Substitutions in a minibinder against a bacterial CBS domain-containing protein

The target is a bacterial CBS domain-containing protein.

Target sequence: MPEPEQVTRVKDVMRKDVVTIDGTATIIDALHLMTENSIKSLVITPHSETDAYGIVTFTDIAKKIVASDERIEMLNVFDIMTKPCIAVRGNLNIRYAVKLLTDLNISRAIVVDGDILKGIVSLSDIIKMLTKGIK

Starting binder: MSLEEKFKKLKKLLEELEKEFPDEFEDVIEDSSDYVYVLFQRGYSEEEIKKQVEEIVKDYGVPKDNPNIVEFKKRAYELYEEIKKE

All structures and changes in binding here are computational predictions, and none has been confirmed by measurement.

Trial 1 makes E4D/K11R/D27T/I56Q across the binder's three helices. The starting design has no reliable pose, so the old residues have no assignable contacts. Carrying these substitutions, the binder is predicted to bind less well than the start. It still has no dependable placement to explain why.

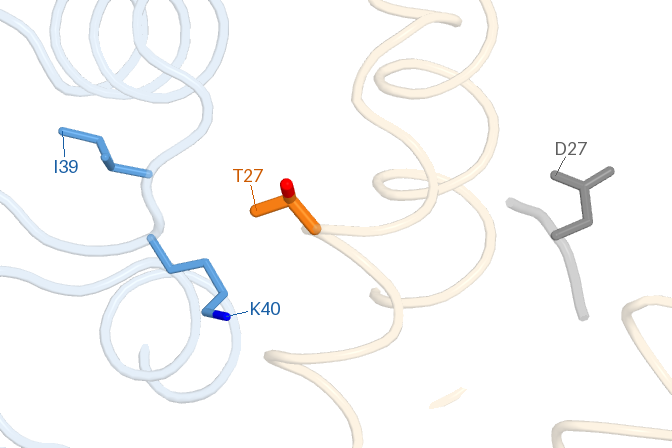
D27T near target I39 and K40, with the old side chain gray, the new one orange and target residues blue. Here and below, any dashes link polar atoms that lie close in one sampled model; only those that persist from model to model count as bonds in the text.

Trial 2 tries E5L/Y37W/I56L/D59E, again on the unplaced starting design. Predicted affinity worsens. Positions 5 and 37 become more hydrophobic, but no convincing interface emerges.

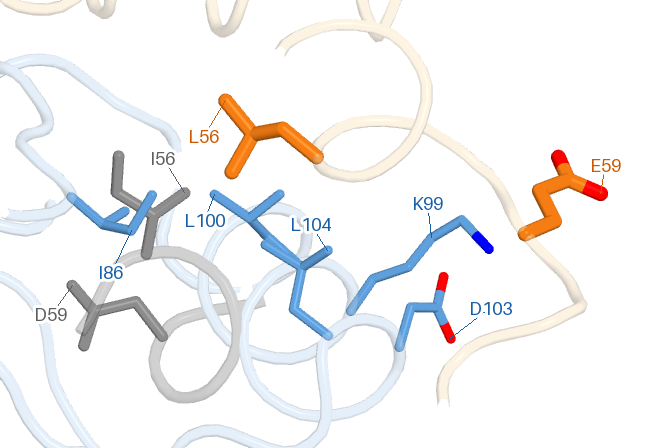
D59E and I56L near target I86, K99, L100, D103 and L104.

Trial 3 is D27N, which neutralizes a helix 2 aspartate with no established partner. The variant's computed affinity comes out behind the start. Its pose is also uncertain, leaving the loss unexplained.

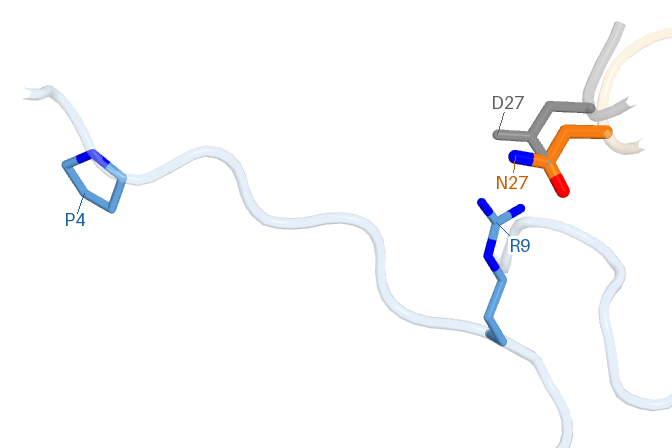
D27N near target P4 and R9.

Trial 4 reverses a helix 1 charge with K8E, where the lysine's contacts are likewise unknown. With this applied, modelled binding goes down, and there is again no trustworthy pose to interpret.

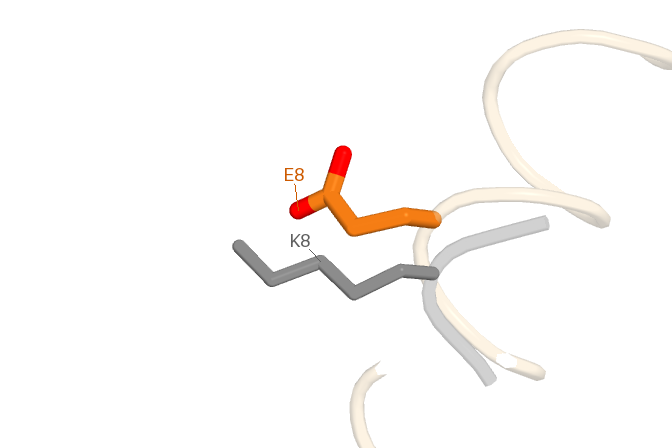
K8E, with no target residue close enough to draw.

Trial 5, Y35D/I56Y, removes an aromatic ring from helix 2 and adds one to helix 3, neither at a defined contact. The starting design is predicted to remain the better binder. The variant's placement stays unresolved.

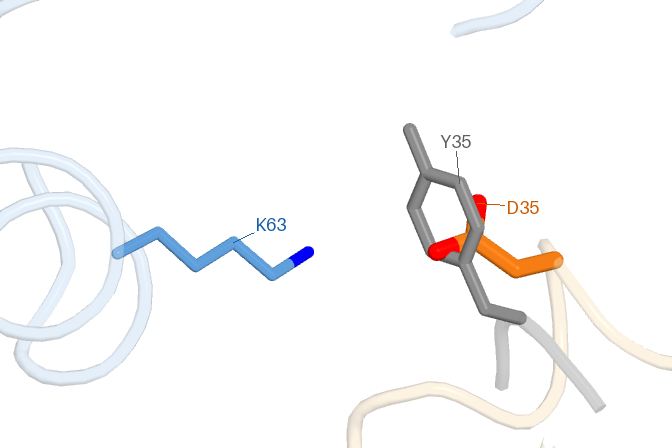
Y35D near target K63.

Trial 6 is Y44W, in the loop between helices 2 and 3, where the tyrosine has no known contact. The binder is greatly improved in predicted binding and becomes the running best. It now has a credible pose, with W44 resting against target D103 and L104. The larger ring may help settle this arrangement by covering more of the leucine.

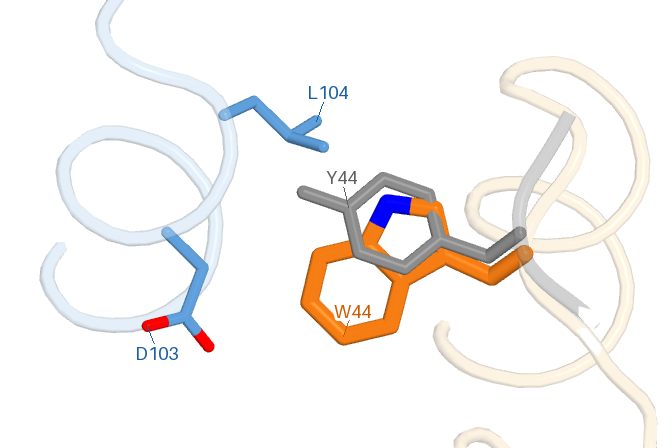
Y44W beside target D103 and L104.

Trial 7 makes L39F in helix 2, where the leucine packs against target L100. Predicted affinity worsens sharply. F39 lies against target D103 and L104 instead, and W44 loses its contact with L104. The phenylalanine probably competes for the tryptophan's surface while giving up a good leucine pairing.

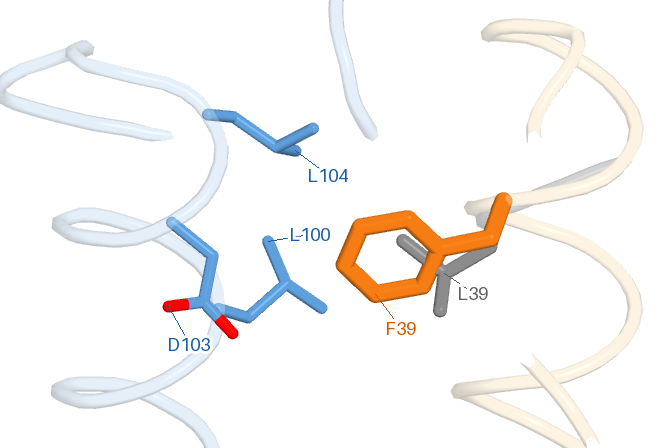
L39F among target L100, D103 and L104.

Trial 8 is K12R/Y35V. K12 has no steady target contact, while Y35 packs against target Y96, K99 and L100 and hydrogen-bonds to the backbone of Y96 and L100. Computed affinity comes out ahead, and both substitutions are kept. R12 makes no lasting contact and V35 touches only L100, but binder D34 gains a hydrogen bond to the target R89 backbone and binder D59 now meets target Y96. The smaller valine may let the helices seat better, though its effect is not separated from that of K12R.

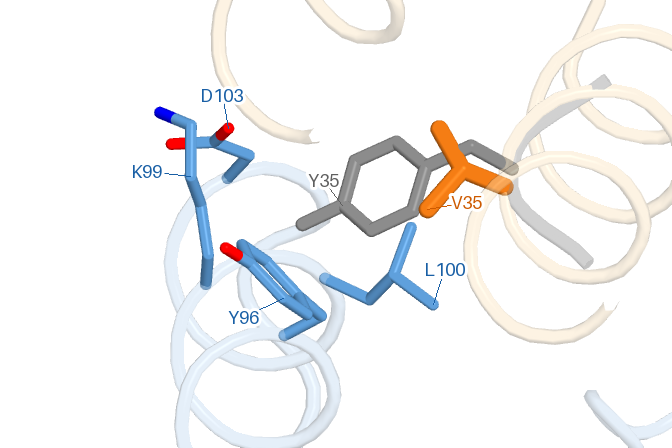
Y35V beside target Y96, K99, L100 and D103.

Trial 9 makes E30R in helix 2. The glutamate lies against target R89 and hydrogen-bonds to it through its own backbone. With this substitution, predicted binding goes up, giving a new running best. R30 keeps those contacts, packs against target N91 and hydrogen-bonds to its backbone. In this design, the extra reach seems to outweigh placing a positive charge near target R9.

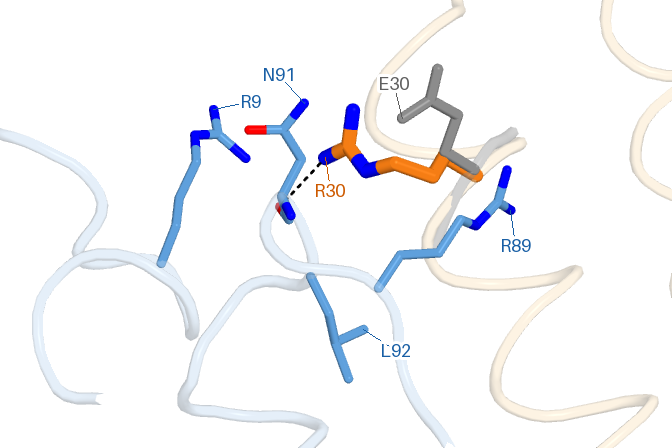
E30R among target R9, R89, N91 and L92.

Trial 10 combines E5V/K8R/E15R/D31N. E5 grazes target T50, K8 hydrogen-bonds to the backbone of target E49 and D51, E15 forms a salt bridge with target R89, and D31 lies against target L92 and Y96. The running best is predicted to be the better binder by far. The pose shifts: V5 has no steady contact, R8 and R15 only brush target D51 and D115 respectively, and N31 retains just Y96. R30 also loses its backbone bond to R89. Reversing the charge of an R89 partner is a plausible cause, but any of the four could contribute.

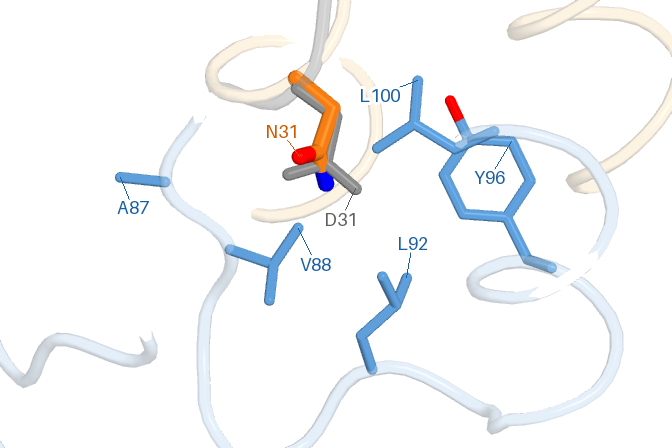
D31N near target A87, V88, L92, Y96 and L100.

Trial 11 is R42Q at the end of helix 2, where the arginine packs against target I86 and L104. The binder is essentially unchanged in predicted binding, so R42 stays. Glutamine touches the same two residues, suggesting that the side chain's carbon stem matters more than its charge.

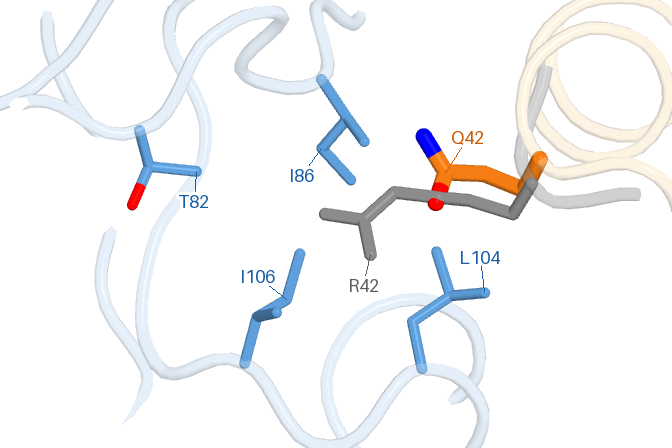
R42Q among target T82, I86, L104 and I106.

Trial 12 makes F7I/D27N/V36I/Y37V. F7 and V36 have no steady target contacts, D27 forms a salt bridge with target R9, and Y37 skims target A87 and R89. Predicted affinity improves, and all four are carried forward. I7 packs against target P84, N27 hydrogen-bonds to R9, and I36 and V37 have no stable target partner. Binder E4 also reaches P84 and Q41 bonds to its backbone, while E15 loses some packing on R89. A closer fit around the proline may explain the gain, but no single substitution can be credited, and D27N alone scored no benefit on the starting design.

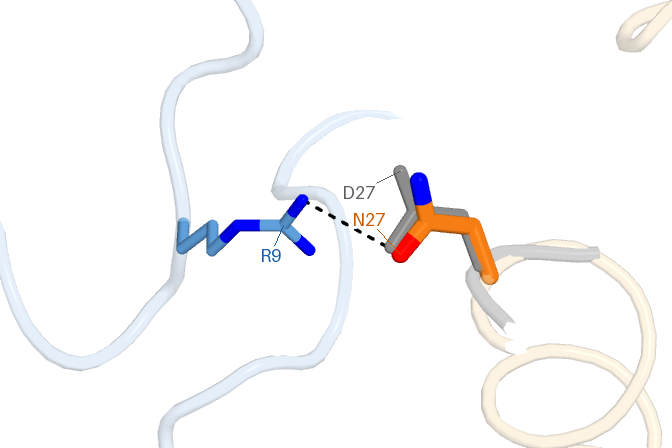
D27N beside target R9.

Trial 13 is E18Y/R30E/V35L/I56L. E18 forms a salt bridge with target R89, R30 contacts target R89 and N91, V35 touches target L100, and I56 packs against target Y96. Computed affinity comes out far behind the running best, and the binder no longer has a reliable pose. Losing the salt bridge while reshaping two hydrophobic contacts may be too disruptive, though the causes cannot be separated.

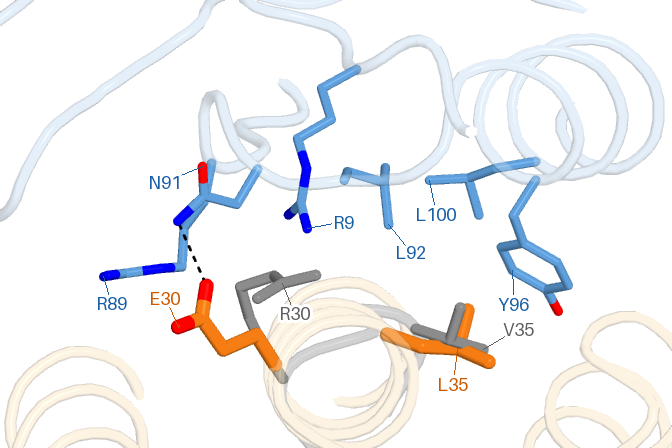
R30E and V35L near target R9, R89, N91, L92, Y96 and L100.

Trial 14 makes E55V/I56F in helix 3, where E55 pairs with target K99 and I56 rests on target Y96. With these applied, modelled binding drops steeply and the pose becomes uncertain. Valine cannot form the salt bridge, and phenylalanine may crowd the tyrosine, so either could be responsible.

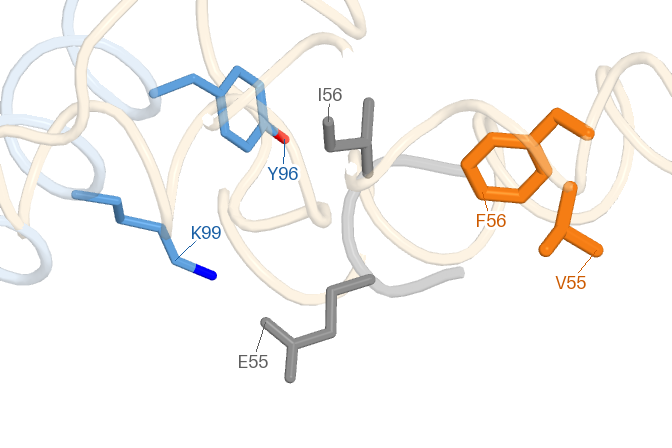
I56F and E55V near target Y96 and K99.

Trial 15 is W44Y, restoring the original loop residue where tryptophan covers target D103 and L104. The variant is predicted to roughly match the running best, which keeps W44. Y44 packs against L104 and hydrogen-bonds to the D103 backbone, while binder Q52 gains contacts with target K99 and D103. Tryptophan's large early advantage apparently depends on context, perhaps fading once other contacts hold the pose.

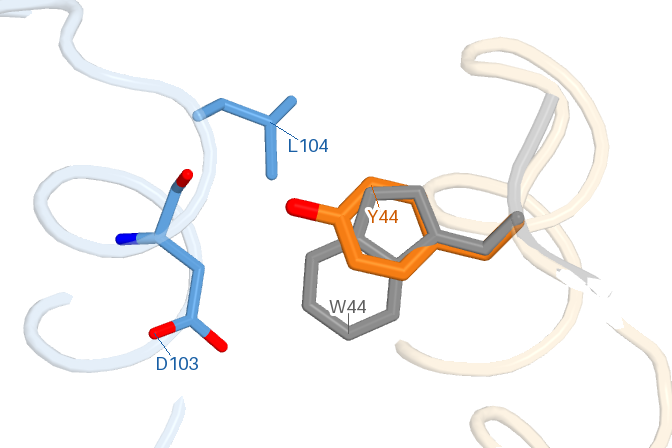
W44Y beside target D103 and L104.

Trial 16 makes D34G/I56P. D34 forms a salt bridge and a hydrogen bond with target R89 and also touches target L92, while I56 lies on target Y96. The binder is severely impaired in predicted binding, with no dependable pose. Glycine removes a well-connected side chain, and both glycine and proline tend to destabilize helices, so the damage may involve the fold as well as the interface.

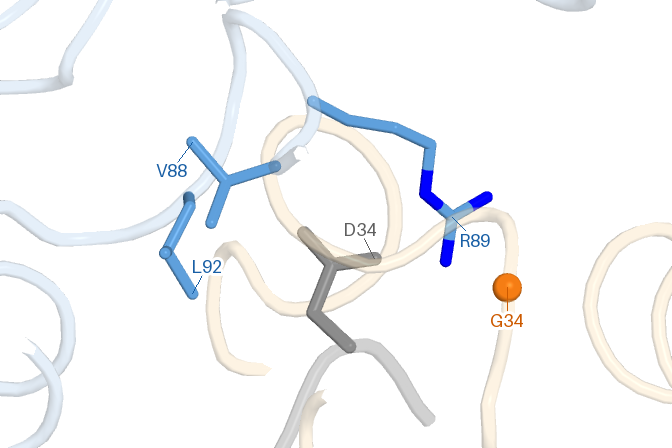
D34G near target V88, R89 and L92.

Trial 17 is V38A in helix 2, where valine packs against target I86 and L100. Predicted affinity is about maintained, and V38 stays. Alanine reaches both residues, which suggests that a methyl group is enough at this close approach.

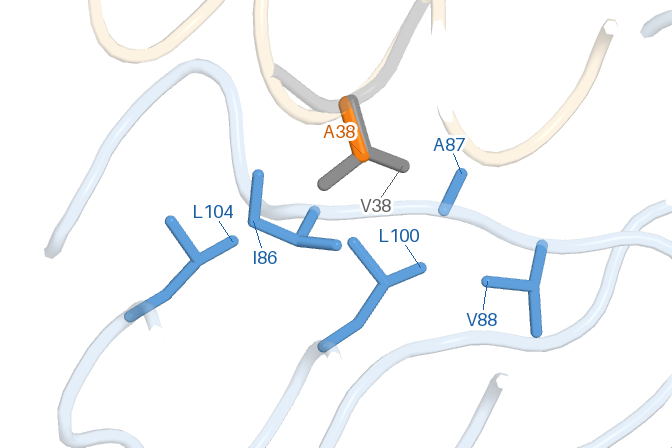
V38A among target I86, A87, V88, L100 and L104.

Trial 18 restores two starting residues with N27D/R30E. N27 hydrogen-bonds to target R9, and R30 sits near that same positive charge while contacting target R89 and N91. Computed affinity comes out about even, so the running best stands. D27 regains its salt bridge with R9, and E30 keeps the backbone bond to R89 but loses N91. Better charge matching probably offsets the lost contacts.

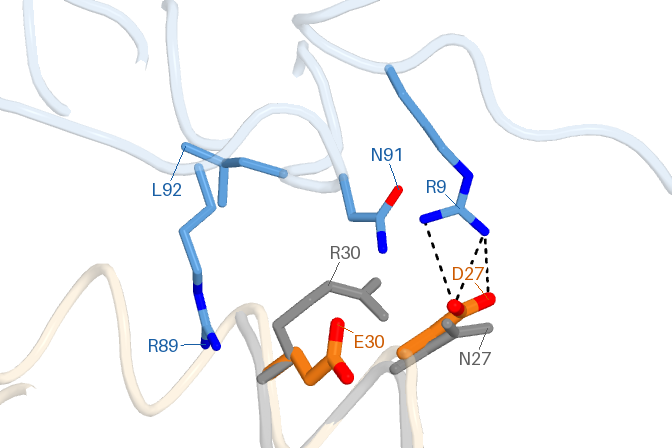
R30E and N27D near target R9, R89, N91 and L92.

The overall best is the trial 12 design, which carries F7I/K12R/D27N/E30R/Y35V/V36I/Y37V/Y44W. It has a confidently modelled interface and is predicted to bind far better than the start.

Final binder: MSLEEKIKKLKRLLEELEKEFPDEFENVIRDSSDVIVVLFQRGWSEEEIKKQVEEIVKDYGVPKDNPNIVEFKKRAYELYEEIKKE

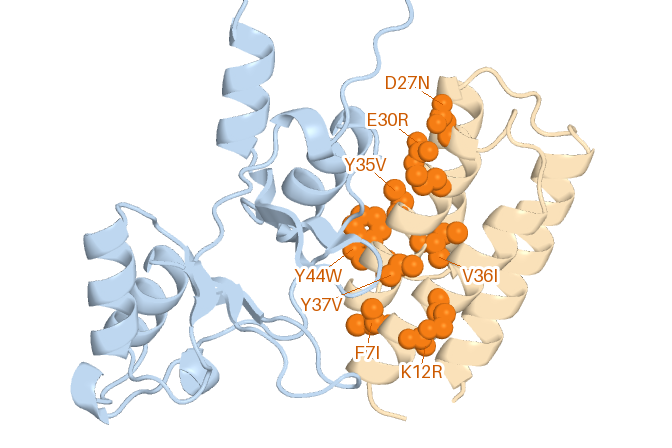
The final complex, with the target pale blue, the binder pale orange and side chains that differ from the start as orange spheres.

The predictions favor a binder that covers target I86, L100 and L104 with moderately sized side chains: valine at 35, valine or alanine at 38, leucine at 39, and arginine or glutamine at 42. An aromatic residue at 44 covers the edge of this patch, with tryptophan and tyrosine comparable in the later design. Binder I7 and Q41 extend the interface to target P84.

Around that patch, the models favor acidic binder residues E15, E18 and D34 facing target R89, E55 facing target K99, and K8 reaching the target's E49 to D51 loop. Binder I56, D59 and Y60 gather around target Y96. Positions 27 and 30 accept either asparagine with arginine or aspartate with glutamate.

The clearest thing to avoid is phenylalanine at 39. Removing the acidic partners of target R89 or K99, replacing I56, and putting glycine or proline into the contact helices also accompany predicted losses, although those changes only appear in combinations and their individual costs remain uncertain.